# Mutating a nanobody against a CpcD-like domain

The target was a CpcD-like domain-containing protein from Nostocales, possibly a single domain of it: MTYLQALAEFFAWTFPWWGVCHLSFEPSSRTIYIHCQTPGRREAILKNATAIANLDIGVDRFIIIQPGYSDITIPHISRNTSF

The starting binder was a 126-residue nanobody (VHH): EVQLQASGGGLVQAGGSLRLSCAASGRTSSILTSAWFRQAPGKEREFVTAINSYGGSTSYTDSVKGRFTISRDNAKNTVYLEMNSLKPEDTAVYYCATASVYINGGRIPPSEFDYWGQGTQVTVSS

Co-folded model of the target and the binder:
Amino acid sequence: MTYLQALAEFFAWTFPWWGVCHLSFEPSSRTIYIHCQTPGRREAILKNATAIANLDIGVDRFIIIQPGYSDITIPHISRNTSF
Amino acid sequence: EVQLQASGGGLVQAGGSLRLSCAASGRTSSILTSAWFRQAPGKEREFVTAINSYGGSTSYTDSVKGRFTISRDNAKNTVYLEMNSLKPEDTAVYYCATASVYINGGRIPPSEFDYWGQGTQVTVSS
């Protein structure tokens, strides 16, 4: 099982609203790209942005990409991070 | 848990200027993007401009570029919209909104924002 396959299964198990979104990982920027095909999935991800931001899975940010829509960046928030 | 209060609207002649304010209270540290939308009678609420809280990058809808400027005063948790060279087609209720994500480029629908102000009326007469 590849890292992306394991991550996709983790998302599907963790978020009951999670559907089929293509994931890609850019190691140099430590970024996961979430490629959504429908506005409904994008909205579901946005409603759970705080939960996604708190995922401690070794990335710095998540970027939601949907053709025709703005890019959304969800930065990682460490539980021990102070401002 | 974020509360927004928009103000500064009014009646102005074409070519005039207004400055709108959106004061935020509550969990303001969660605000990563602030935006202005507007809604004219009988039309859908449309995106006007947005500013990201860190780095200060901005975006504008084409019809207001060069005339409107968004800015933020972090100490006051307040976002401003400076509107210059106003036209009758700018007449609308202006709403401020905030999101807990960064939003860049492209189409920016209202559904991307978590909290909304009540709106302030801007009327531009010819």

The target site combined a helical stretch (Arg42, Glu43, Leu46, Lys47, Ala49, Thr50), a loop (Gly68 to Ser70) and a strand (Asp71 to Pro75). Numbering runs sequentially along each chain, without an antibody scheme, and mutated binder positions lie in CDR3 unless noted.

All structures were modelled, so every binding outcome here is a prediction rather than a measurement. Each variant was built on the running best and compared with it, beginning with the starting nanobody, which the model could not place confidently on the target.

## V101Y

With no reliable starting pose, binder Val101 had no contacts to assign. Relative to the running best, predicted binding improved with V101Y, and the mutation was carried forward.

Tyr101 packed against target Leu46, Ala49, Ile72 and Ile74, a hydrophobic patch shared between helix and strand. A large aromatic ring can probably span that patch where valine is too short, giving the loop an anchor.

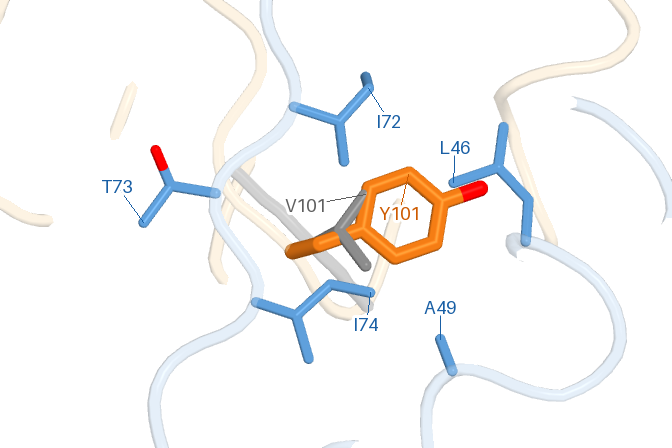
V101Y beside target Leu46, Ala49, Ile72, Thr73 and Ile74, with the old side chain in gray, the new one in orange and target residues in blue. Each close-up shows one of several predicted models, with close polar atoms joined by dashes; the description keeps to bonds found in a majority of the models.

## Y102F and G105R

Binder Tyr102 made a backbone-to-backbone hydrogen bond with target Thr73 and packed on Thr73 and Pro75, while Gly105 grazed target Ser70 and Asp71. For this variant, predicted binding deteriorated sharply, so it was dropped.

No credible pose remained. Phenylalanine removes only a hydroxyl, whereas arginine adds a long, charged side chain where there was none. That makes G105R a tempting suspect, but the pair did not separate the two effects.

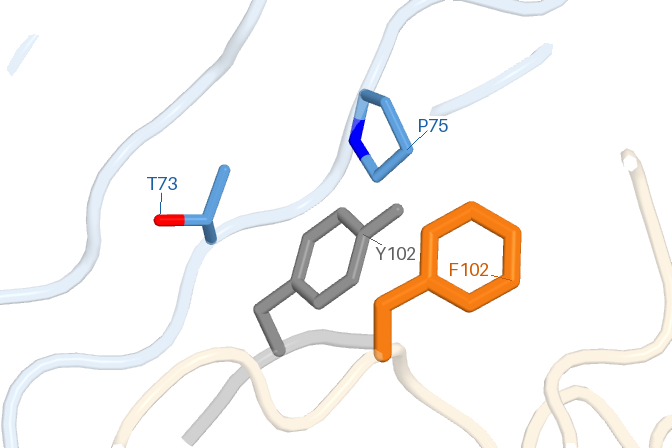
Y102F shown with target Thr73 and Pro75.

## Y101I and R107E

Binder Tyr101 covered the hydrophobic patch, and Arg107 lay against target Tyr69 while its backbone hydrogen-bonded to Ser70. Introducing Y101I and R107E gave a large decline in predicted binding, and neither was kept.

The model no longer settled on a complex. Isoleucine is hydrophobic but lacks the reach of a ring, and glutamate reversed the charge near target Asp71. Either could have been responsible.

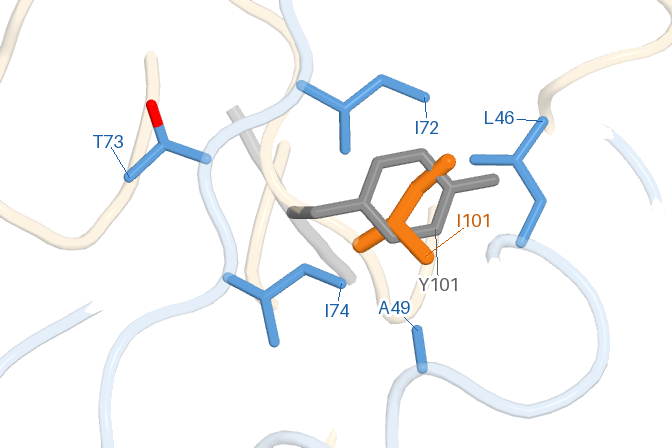
Y101I shown with target Leu46, Ala49, Ile72, Thr73 and Ile74.

## I103K and G106N

Binder Ile103 packed on target Ile72, and Gly106 brushed Tyr69 and Ser70. The combination of I103K and G106N seemed, in the model, to hurt binding badly and was discarded.

There was no dependable pose to inspect. Lysine would bring a charge to a nonpolar contact, which is usually costly, and replacing glycine may also have restricted the bend of the loop.

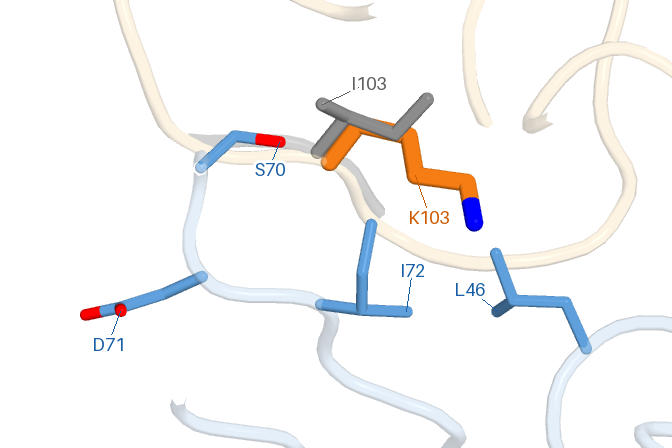
I103K, with the variant laid onto the earlier design's pose, beside target Leu46, Ser70, Asp71 and Ile72.

## L32R and I103N

Binder Leu32, in CDR1, rested on target Pro75, while Ile103 sat against Ile72. With L32R and I103N, binding dropped steeply, per the model, and the running best stood.

This variant could not be placed with confidence either. Both mutations made a hydrophobic contact polar, plausibly weakening the packing at two points along the target strand. Their individual shares were unknown.

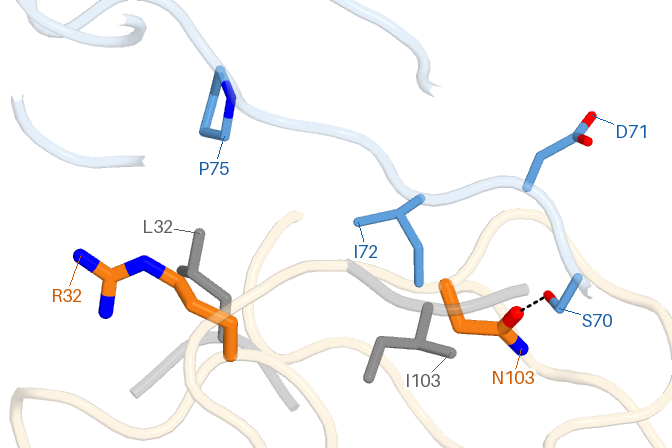
I103N and L32R shown with target Ser70, Asp71, Ile72 and Pro75.

## N104L and I108H

Binder Asn104 shared a backbone hydrogen bond with target Asp71, and Ile108 only skimmed Ser70. Relative to the running best, predicted binding deteriorated greatly with N104L and I108H, which were left behind.

The pose became uncertain. Leucine can make the same backbone bond in principle, so the contacts did not explain this result. Asparagine often supports tight turns, so a change in loop shape was one possibility.

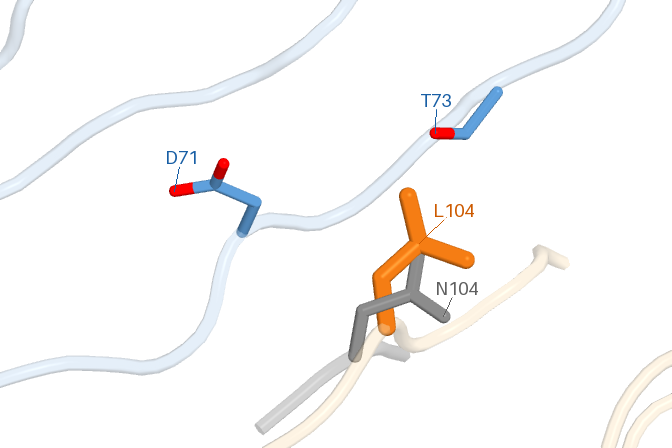
N104L shown with target Asp71 and Thr73.

## N104I and R107D

Binder Asn104 and Arg107 bonded through their backbones to target Asp71 and Ser70, respectively, and Arg107 also touched Tyr69. For the variant with N104I and R107D, binding was predicted to deteriorate severely, and it was set aside.

No trustworthy complex emerged. Isoleucine branches next to the backbone and may have suited the turn poorly. An acid at 107 had now twice accompanied a lost pose, though always alongside another mutation.

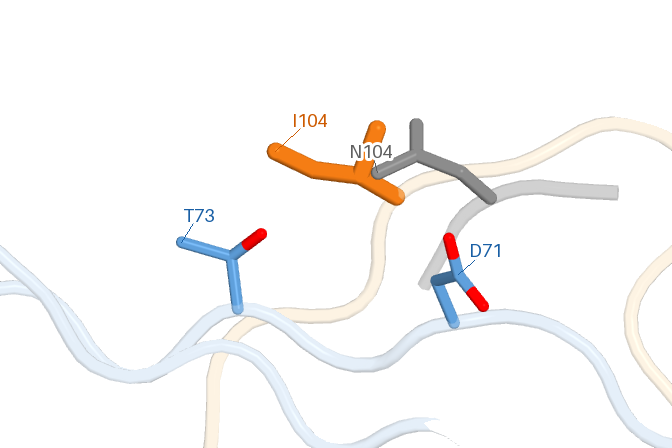
N104I shown with target Asp71 and Thr73.

## S100R and P109S

Binder Ser100 had no consistent target contact, and Pro109 packed on target Tyr69. Introducing S100R and P109S gave a large improvement in predicted binding, and both joined Tyr101 in the running best.

Arg100 hydrogen-bonded to target Thr50 and the backbone of Leu46, while Ser109 made no lasting contact. Binder Glu112 gained packing against target Arg42 and lost a hydrogen bond to Ser70, and binder Arg107 came off Tyr69. Arginine's length probably let it reach helix groups that serine could not, although removing proline may also have helped the loop resettle.

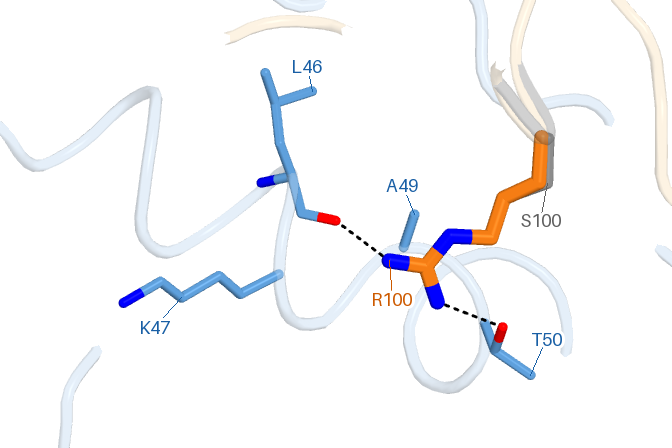
S100R shown with target Leu46, Lys47, Ala49 and Thr50.

## S111D

Binder Ser111 made only glancing contact with target Glu43. In the model, S111D seemed about neutral for binding, so serine stayed.

Asp111 had no persistent target contact. An acid near Glu43 might have been repelled, but this peripheral position apparently left room to avoid it.

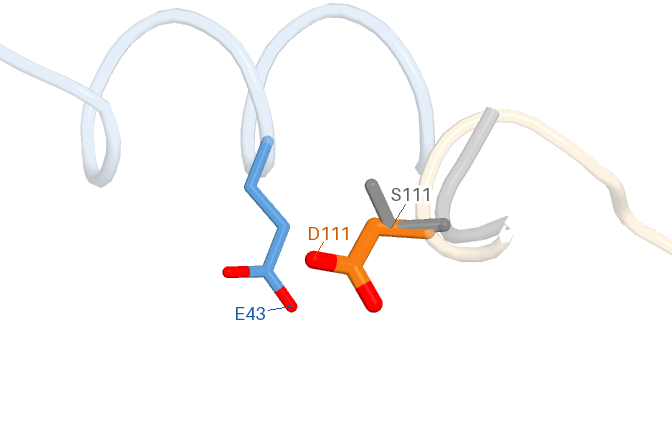
S111D shown with target Glu43.

## Y102H and G105A

Binder Tyr102 supplied its backbone bond to target Thr73 and its packing on Thr73 and Pro75, while Gly105 lightly touched Ser70. With Y102H and G105A, binding fell heavily, per the model, and the pair was rejected.

His102 kept the backbone bond but lost the packing. Ala105 still just grazed Ser70, and binder Asn104 gained packing and a hydrogen bond at target Asp71. The smaller, more polar ring probably covered the strand less well, though alanine could also have strained the turn.

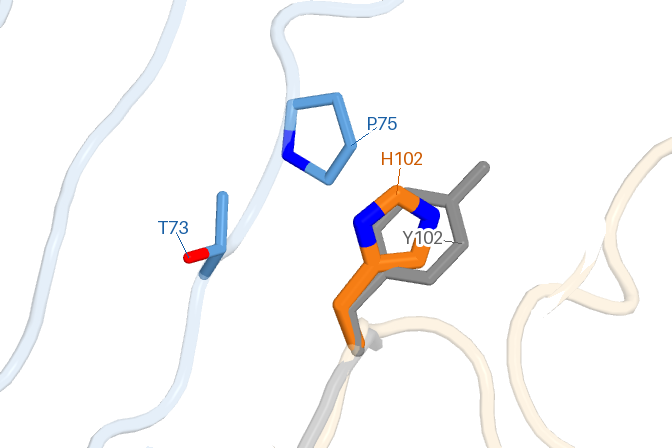
Y102H shown with target Thr73 and Pro75.

## G105E

Binder Gly105, with its faint contact to target Ser70, was changed alone here. Relative to the running best, predicted binding deteriorated with G105E, and glycine was retained.

Glu105 likewise made little contact with Ser70, while binder Asn104 picked up a backbone hydrogen bond to Ser70 and packing on Asp71. Those additions did not explain a decline. Since arginine, alanine and glutamate had all appeared in poorer variants, a need for glycine's flexibility fit better than charge alone.

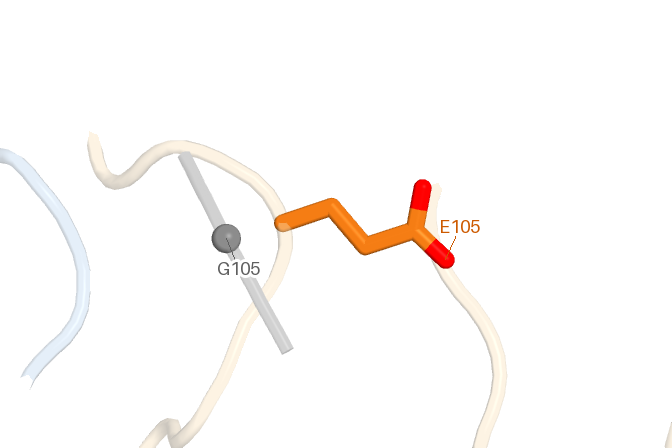
G105E, with no target residue close enough to be drawn.

## L32V

Binder Leu32 reached from CDR1 to target Pro75. For the L32V variant, binding was predicted to deteriorate markedly, so leucine stayed.

Val32 no longer held a contact with the target. Valine is also hydrophobic but one carbon shorter, which suggested that reach mattered here as well as nonpolar character.

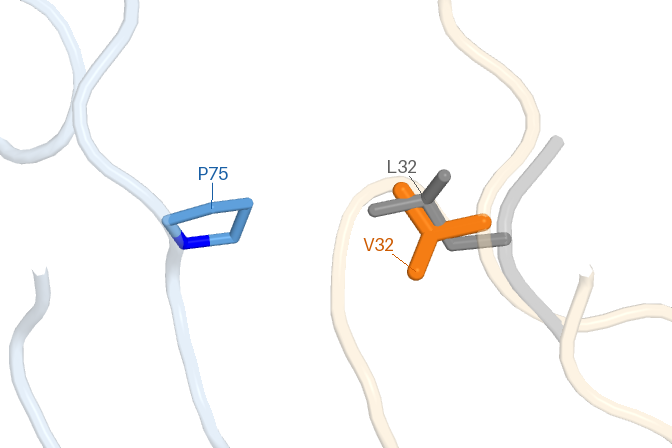
L32V shown with target Pro75.

## R100S and Y101V

Binder Arg100 bonded to target Leu46 and Thr50, and Tyr101 covered Leu46, Ala49, Ile72 and Ile74. Restoring both starting residues gave a large decline in predicted binding, and the reversions were not adopted.

Ser100 lost hold of the helix, Val101 touched only Ile72, and binder Glu112 regained its hydrogen bond to target Ser70. Ser109 was still present, so it evidently could not sustain the interface without the two long side chains.

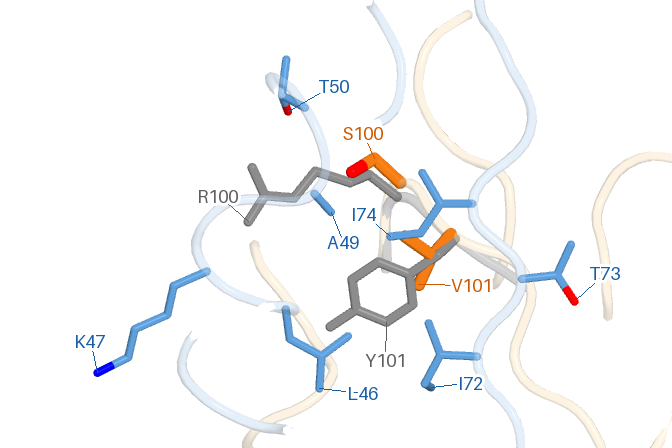
Y101V and R100S shown with target Leu46, Lys47, Ala49, Thr50, Ile72, Thr73 and Ile74.

## N104P

Binder Asn104 was paired with target Asp71 through the backbone. The N104P mutation seemed to hurt modelled binding severely and was not kept.

The model lost confidence in the pose. Proline has no backbone NH and restricts the chain's angles, so it could have disrupted both the pairing and the turn. Leucine and isoleucine do retain that NH, making loop shape the explanation that best fit all three substitutions.

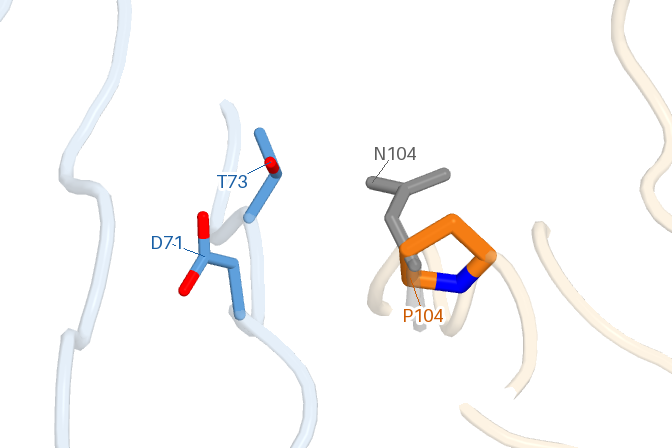
N104P shown with target Asp71 and Thr73.

## Y101F and Y102K

Binder Tyr101 occupied the hydrophobic patch, and Tyr102 lay along target Thr73 and Pro75. With Y101F and Y102K, binding dropped sharply, per the model, leaving the running best unchanged.

No convincing pose survived. Lysine removed the ring over Pro75, whereas phenylalanine preserved the ring at 101. Y102K therefore looked the likelier cause, but a role for the Tyr101 hydroxyl could not be excluded.

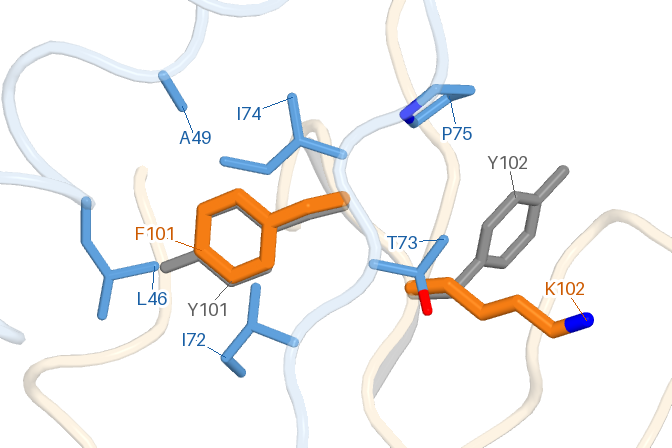
Y101F and Y102K shown with target Leu46, Ala49, Ile72, Thr73, Ile74 and Pro75.

## S109L and E112D

Binder Ser109 had no regular target partner, while Glu112 packed against target Arg42 and formed a salt bridge with it. Relative to the running best, predicted binding improved with S109L and E112D, and both were carried forward.

Leu109 packed on target Tyr69, recovering a contact that proline had once made. Asp112 kept the salt bridge without the packing. Covering the aromatic ring with leucine was a plausible source of the gain, but neither mutation was tested alone.

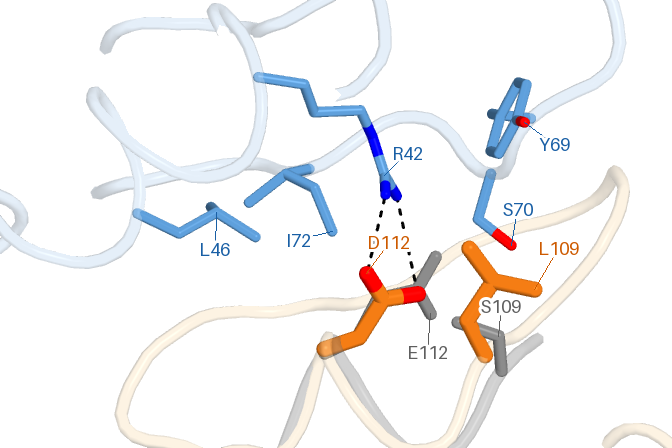
E112D and S109L shown with target Arg42, Leu46, Tyr69, Ser70 and Ile72.

## The resulting design

The best design overall carried S100R, V101Y, P109L and E112D relative to the start: EVQLQASGGGLVQAGGSLRLSCAASGRTSSILTSAWFRQAPGKEREFVTAINSYGGSTSYTDSVKGRFTISRDNAKNTVYLEMNSLKPEDTAVYYCATARYYINGGRILPSDFDYWGQGTQVTVSS

Its predicted binding was far better than the starting nanobody's, although the modelled interface was only moderately confident.

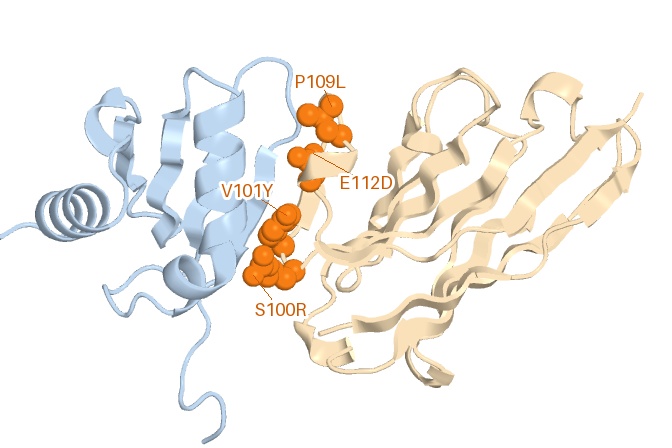
The whole final complex, with the target in pale blue, the binder in pale orange and side chains that differ from the start as orange spheres.

## What this target wants from a binder

The predictions favored a hydrophobic core along the target strand. Binder Tyr101 bridged Leu46, Ala49, Ile72 and Ile74, with Ile103 on Ile72, Tyr102 on Thr73 and Pro75, and Leu32 also reaching Pro75. Single mutations supported the large ring at 101 and the longer aliphatic side chain at 32, while the evidence for 102 and 103 came from pairs.

They also favored a loop able to pair its backbone with the target: binder Tyr102 with Thr73, Asn104 with Asp71, and Gly105 and Arg107 with Ser70. Around that core, the best model had a long hydrogen-bond donor at binder 100 for target Thr50, a hydrophobe at 109 for Tyr69, and an acid at 112 for Arg42. Binder Ser111 hydrogen-bonded to Glu43 in the final model, though that position had earlier tolerated aspartate.

The predictions argued against shrinking the hydrophobic contacts or making them polar, putting proline at 104, and replacing Gly105. Bulky hydrophobes at 104 and acids at 107 also looked risky, with the caveat that they were only tried alongside other mutations.